Q: What is the target, and where does the binder sit?

A: It is the lactose-specific IIa component of the PTS sugar uptake system from Bacillota. An 80-residue minibinder lays its first and third helices against a helical surface of mixed hydrophobic and polar residues.

Q: Here is the target: MEGLELICFEIISSVGMARSLYIEAIQEAKVGNFEQAQELIKQGDESFTEGHHSHAKLIQQEAGGEATQMTLLLTHAEDQLMSAEAFKILSQEFMDLYKEIKK

And the starting binder: SERRKRRMIEDLLPEVRIQLLVLISRANGGSVEEIVEEADRIVEEIKRKAEGMSLEDARRFFRDVFASLVEAFERQLRRQ

Here is the predicted structure of the unmutated complex.
Amino acid sequence: MEGLELICFEIISSVGMARSLYIEAIQEAKVGNFEQAQELIKQGDESFTEGHHSHAKLIQQEAGGEATQMTLLLTHAEDQLMSAEAFKILSQEFMDLYKEIKK
Amino acid sequence: SERRKRRMIEDLLPEVRIQLLVLISRANGGSVEEIVEEADRIVEEIKRKAEGMSLEDARRFFRDVFASLVEAFERQLRRQ
């Protein structure tokens, strides 16, 4: 599969930024800065979407019959994508929780 | 804000380090010890620069670092 390592660099970079933004959003929600927290979640979603776009290239190539060679770098990219998705979900849950607590 | 910046650095530096290990390994080879030492030297410089920035500036800096790493890797591929 051509460009596998480059796609992995793209995934790691974009979902890493997304994860960092989601974590920051949780911290803003914790202190009641809900407008800022929501803006950070929006920015995180944009970076997450970029990572999924890059990941989709691998899915498309494999669906076309080209087997994906699993490497340490690809495994890491997949792990970071899953981690960022978890924080995407948790950032919304913590937003809801902190809003309820601070009523 | 310093605590949040510290957290950002802690979250992103390992990802920078992994990409550097790949780039350095492909460019130079050498022993594992030599590759790790060069990667860690660069990581420490990036850390020092980010620590001197505001939270917002550090966020942009890391985006630029990742963009640079992707571009560096592209240049390596074109030379093969």

How are swaps in the binder judged?

A: Each design is compared with the best so far, the working design. All structures and outcomes are computed, not measured.

Q: Binder Leu23 rests on target Phe9, and binder Phe73 on target Glu5, Leu6 and Phe9. Should I worry about L23A with F73N?

A: Yes, binding is predicted to worsen greatly, and no reliable pose emerges. Both swaps probably strip hydrophobic cover from Phe9, though their effects can't be separated.

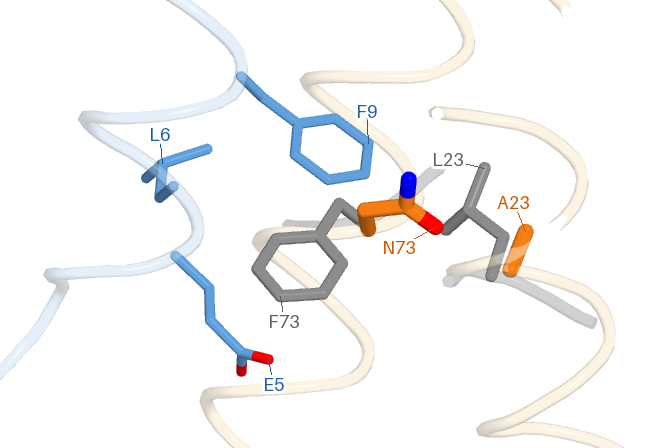
F73N and L23A are laid onto the earlier pose by target Glu5, Leu6 and Phe9, with old side chains gray, new ones orange and target residues blue. In every panel, a dashed line is a polar contact in that particular model; the text counts only contacts that most of the models share.

Q: Binder Arg4 touches target Gln27, hydrogen-bonds to its backbone and forms a salt bridge with Glu28. How does R4N, together with F73L, affect affinity?

A: Predicted affinity increases, making this the working design. Asn4 meets target Glu24 and hydrogen-bonds to Glu28, while binder Leu73 keeps the phenylalanine's partners. Leucine may fit that patch more comfortably, but either swap could be responsible.

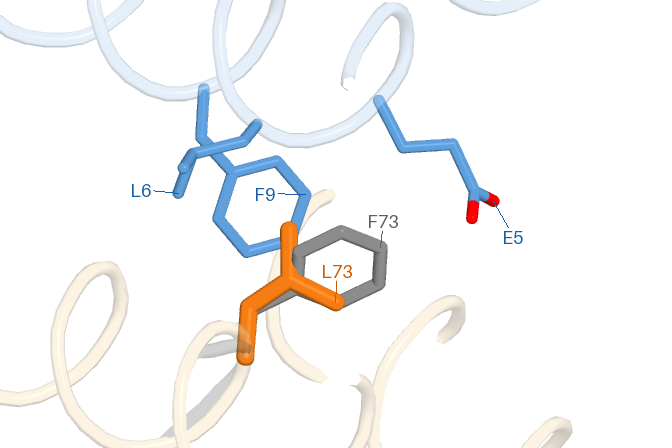
F73L is shown with target Glu5, Leu6 and Phe9.

Q: Binder Glu15 lies against target Ile12 and Gln80 and hydrogen-bonds to His76; binder Leu77 grazes target Leu6. Are E15A and L77A tolerated together?

A: No, predicted affinity falls sharply, with no dependable pose. Alanine cannot make the His76 bond, a plausible cause, although L77A may contribute.

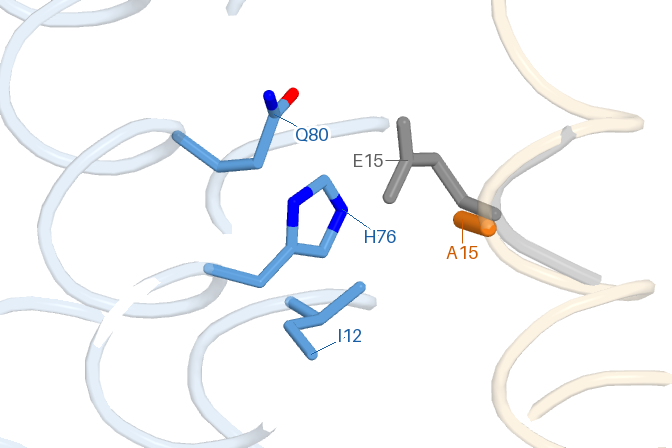
E15A is shown with target Ile12, His76 and Gln80.

Q: Binder Arg59 touches target Leu21 and pairs with Glu24, while binder Phe66 covers target Ser13 and Met17. How does a design with R59W and F66L compare?

A: It is expected to bind far more weakly and can't be placed with confidence. Tryptophan gives up the salt bridge and leucine offers less surface than phenylalanine; either might matter.

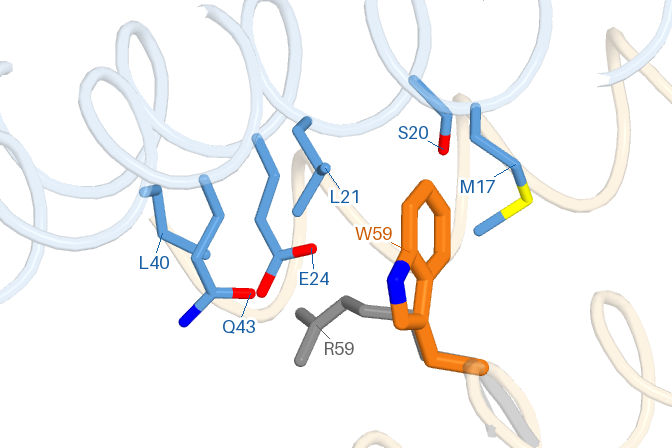
R59W is laid onto the earlier pose by target Met17, Ser20, Leu21, Glu24, Leu40 and Gln43.

Q: Binder Asp11 just brushes target Arg19 and Ile23. Could D11Q boost binding, along with R59Y at the Glu24 salt bridge?

A: No, computed binding drops steeply, leaving the pose uncertain. Again an uncharged ring replaces Arg59, suggesting that its charge matters, though neither design changes it alone.

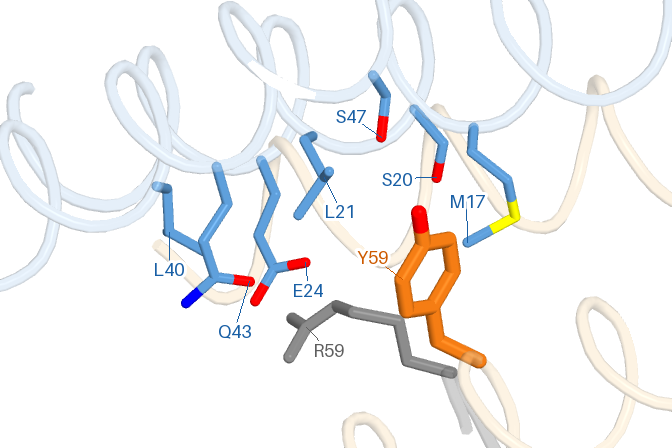
R59Y is laid onto the earlier pose by target Met17, Ser20, Leu21, Glu24, Leu40, Gln43 and Ser47.

Q: E15S changes the partner of target His76, and F62Q a residue that skims target Met17. Might the pair wreck binding?

A: Yes, binding is predicted to be much worse, with no trustworthy pose. Serine can hydrogen-bond but is probably too short to stand in for glutamate. Losing Phe62 could also disturb the binder's own packing.

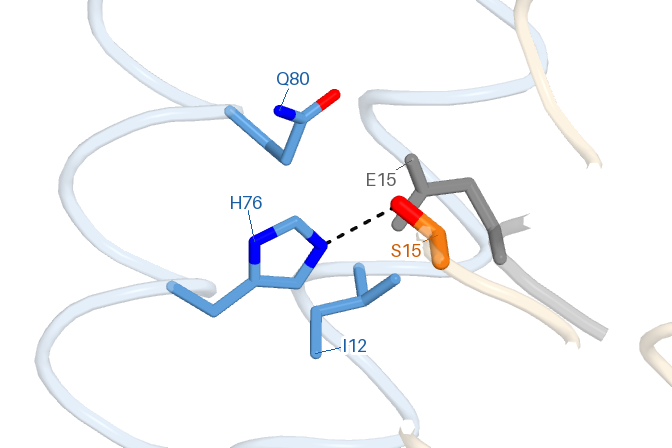
E15S is shown with target Ile12, His76 and Gln80.

Q: Binder Arg75, on the third helix, has no lasting target contact. What does R75E do to affinity?

A: Nothing discernible is predicted, and the swap isn't kept. Glu75 makes no steady contact either, which likely explains why reversing the charge matters so little.

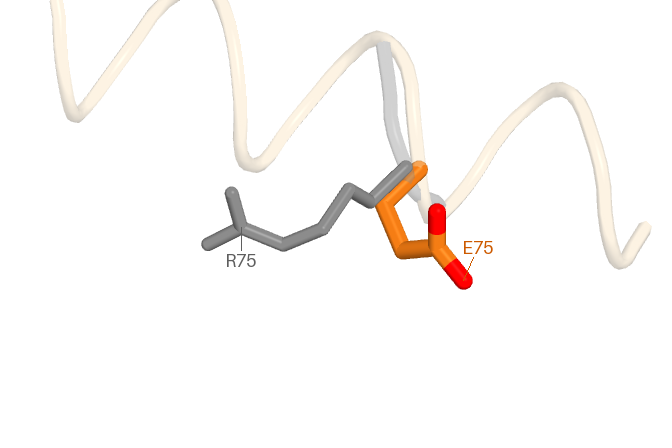
R75E is shown with no target residue near enough to draw.

Q: Binder Gln19 leans on target Phe9 and hydrogen-bonds to its backbone and to Ser13. Is Q19M tolerated?

A: Yes, predicted affinity even improves, so it joins the working design. Met19 loses both hydrogen bonds but stays against Phe9. A flexible, nonpolar chain probably suits that ring better than an amide, whose bonds may barely repay the cost of shedding water.

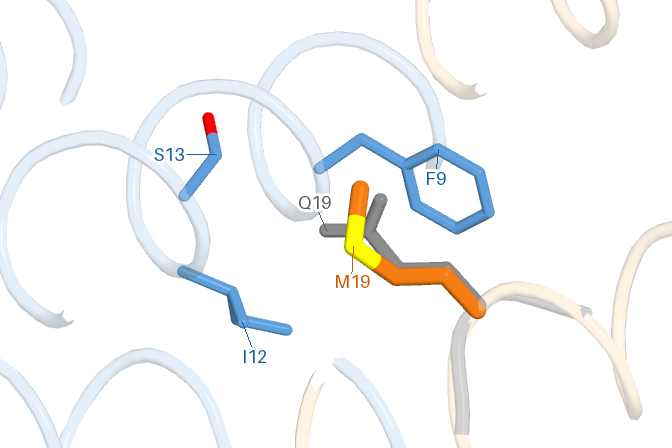
Q19M is shown with target Phe9, Ile12 and Ser13.

Q: Binder Glu15 still bonds to target His76, and binder Arg63 lightly touches target Met17, Leu21 and Ser47. How does E15T with R63V compare?

A: Modelled binding is far weaker. Val63 sits against Met17, but Thr15 keeps only target Ile12, losing His76 and Gln80. Every replacement of Glu15 so far points to a need for its reach and charge, although each comes with a second swap.

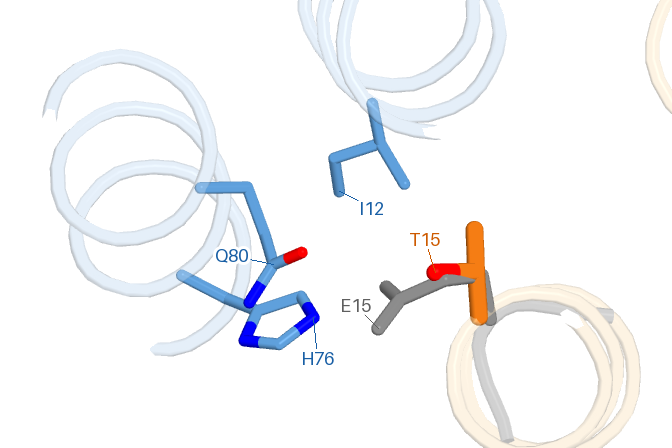
E15T is shown with target Ile12, His76 and Gln80.

Q: Binder Asn4 touches target Glu24 and bonds to Glu28; binder Leu73 covers target Glu5, Leu6 and Phe9. Could N4I with L73F strengthen binding?

A: No, a large loss is predicted. Ile4 contacts target Glu24, Gln27 and Glu28 without the hydrogen bond, Phe73 keeps the same partners, and binder Leu77 gains target Glu2. A greasy group among acids may be costly, as may the bulkier ring.

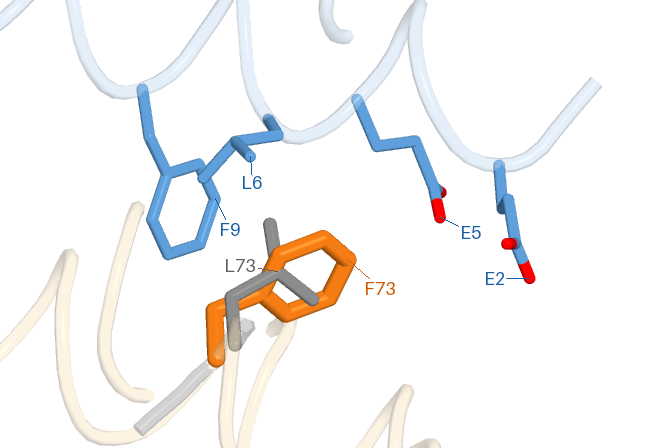
L73F is shown with target Glu2, Glu5, Leu6 and Phe9.

Q: Binder Ile18 rests on target His76, and binder Phe66 on target Ser13 and Met17. Should I18P with F66W concern me?

A: Yes, predicted binding worsens greatly. Pro18 hardly reaches His76, while Trp66 keeps both partners; binder Arg59 gains target Met17, and binder Leu69 target Phe9. Proline probably distorts the first helix, though tryptophan's bulk could share the blame.

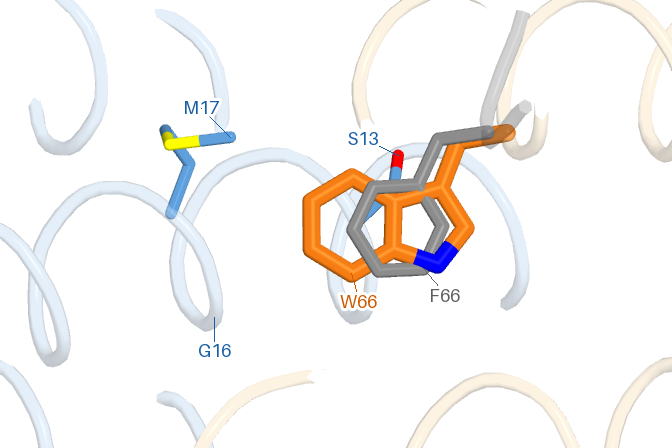
F66W is shown with target Ser13, Gly16 and Met17.

Q: Binder Arg7 touches and hydrogen-bonds to target Gln27, while binder Leu21 has no stable target contact. What is the effect of R7Q with L21E?

A: Computed affinity rises, and both enter the working design. Gln7 lies against target Ile23, and Glu21 stays off the interface. The contacts don't clearly explain the gain; less positive charge near target Arg19 might help.

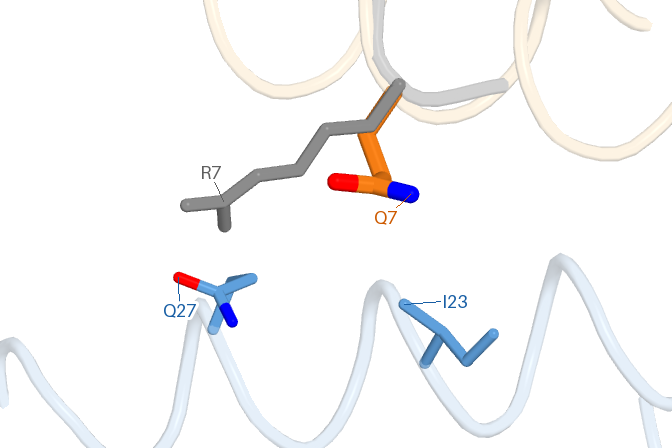
R7Q is shown with target Ile23 and Gln27.

Q: Binder Ile35, on the second helix, is outside the interface, and binder Val70 touches target Phe9. Is I35T with V70K tolerated?

A: Yes, with predicted affinity about unchanged, so neither is kept. Lys70 reaches target Phe9 and Glu10, binder Asp11 gains target Ser20, and binder Arg63 loses target Met17. Lysine's hydrocarbon stem may substitute for valine.

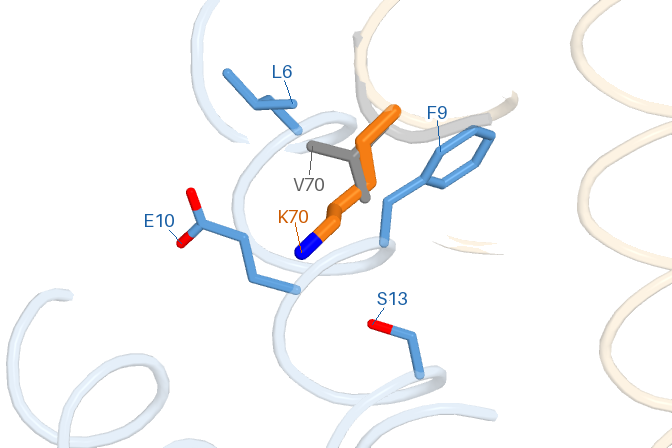
V70K is shown with target Leu6, Phe9, Glu10 and Ser13.

Q: Binder Arg3 sits near target Lys30, another positive charge. How does R3S compare?

A: It is predicted to bind much like the working design, which stays. Ser3 makes no steady contact. Any repulsion it relieves is probably weak, perhaps screened by water.

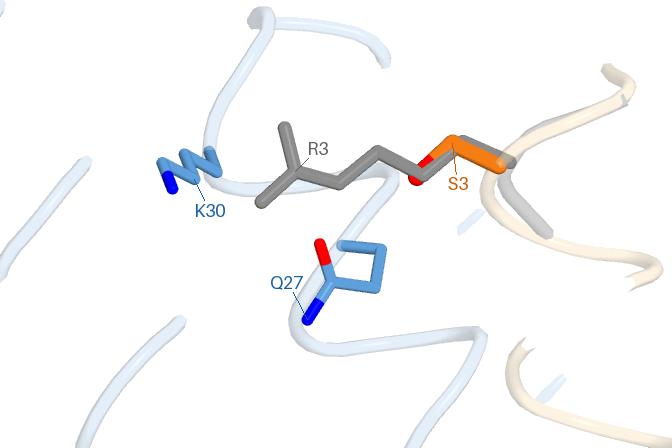
R3S is shown with target Gln27 and Lys30.

Q: Could V70K, at the Phe9 contact, boost binding when paired with R78A, at a position with no regular target partner?

A: No, modelled binding stays level, and neither is adopted. Lys70 now touches only target Glu10, and Ala78 remains unengaged. The Glu10 contact may offset the loss of Phe9.

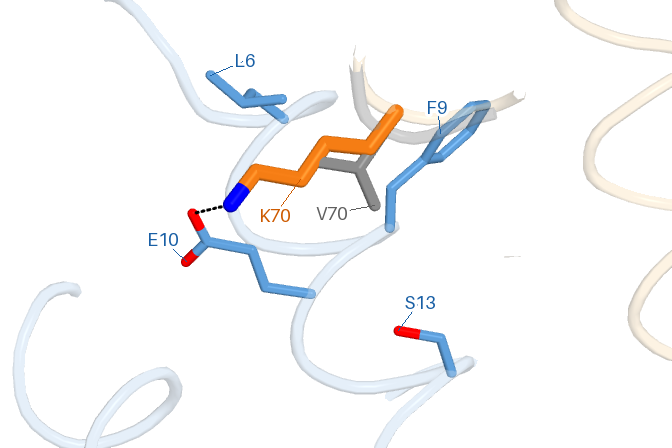
V70K is shown with target Leu6, Phe9, Glu10 and Ser13.

Q: Binder Arg59 still meets target Leu21 and Glu24. Should I worry about combining R59K with V70K?

A: No, predicted binding is about the same, and the working design stands. Lys59 loses Leu21 but keeps the Glu24 salt bridge, supporting the idea that charge counts there. Lys70 touches target Leu6, Phe9 and Glu10, and binder Asp11 gains packing and a hydrogen bond with target Ser20.

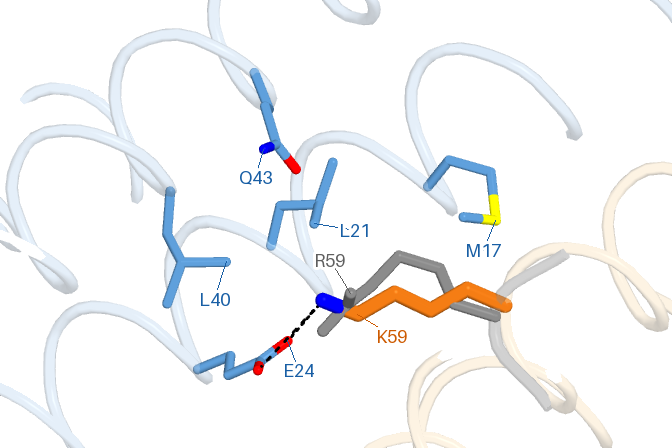
R59K is shown with target Met17, Leu21, Glu24, Leu40 and Gln43.

Q: Which design comes out best overall?

A: The one carrying R4N, R7Q, Q19M, L21E and F73L. It is predicted to bind far better than the start, with a confidently modelled interface.

Its sequence is: SERNKRQMIEDLLPEVRIMLEVLISRANGGSVEEIVEEADRIVEEIKRKAEGMSLEDARRFFRDVFASLVEALERQLRRQ

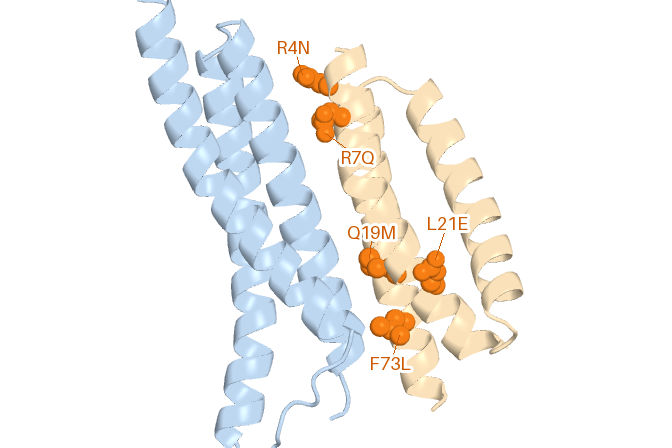
The final complex shows the target pale blue, the binder pale orange and side chains changed from the start as orange spheres.

Q: What does this target want from a binder?

A: The predictions favor hydrophobic cover around target Phe9, supplied by binder Met19, Val22, Leu23, Val70 and Leu73. Methionine at 19 is the only gain traced to a single swap, and position 70 also accepts lysine. Further along, binder Leu12 and Phe66 cover target Met17, and binder Ile18 rests on target His76.

Among polar contacts, they favor glutamate at 15 for target His76 and a positive side chain at 59 for target Glu24. The best design also has neutral amides at 4 and 7, and salt bridges from binder Asp11 and Arg26 to target Arg19 and Glu5, respectively.

They argue against short side chains at 15, aromatic rings at 59, proline at 18, isoleucine at 4 and stripping the packing at 23 and 73, though each of those warnings rests on paired swaps.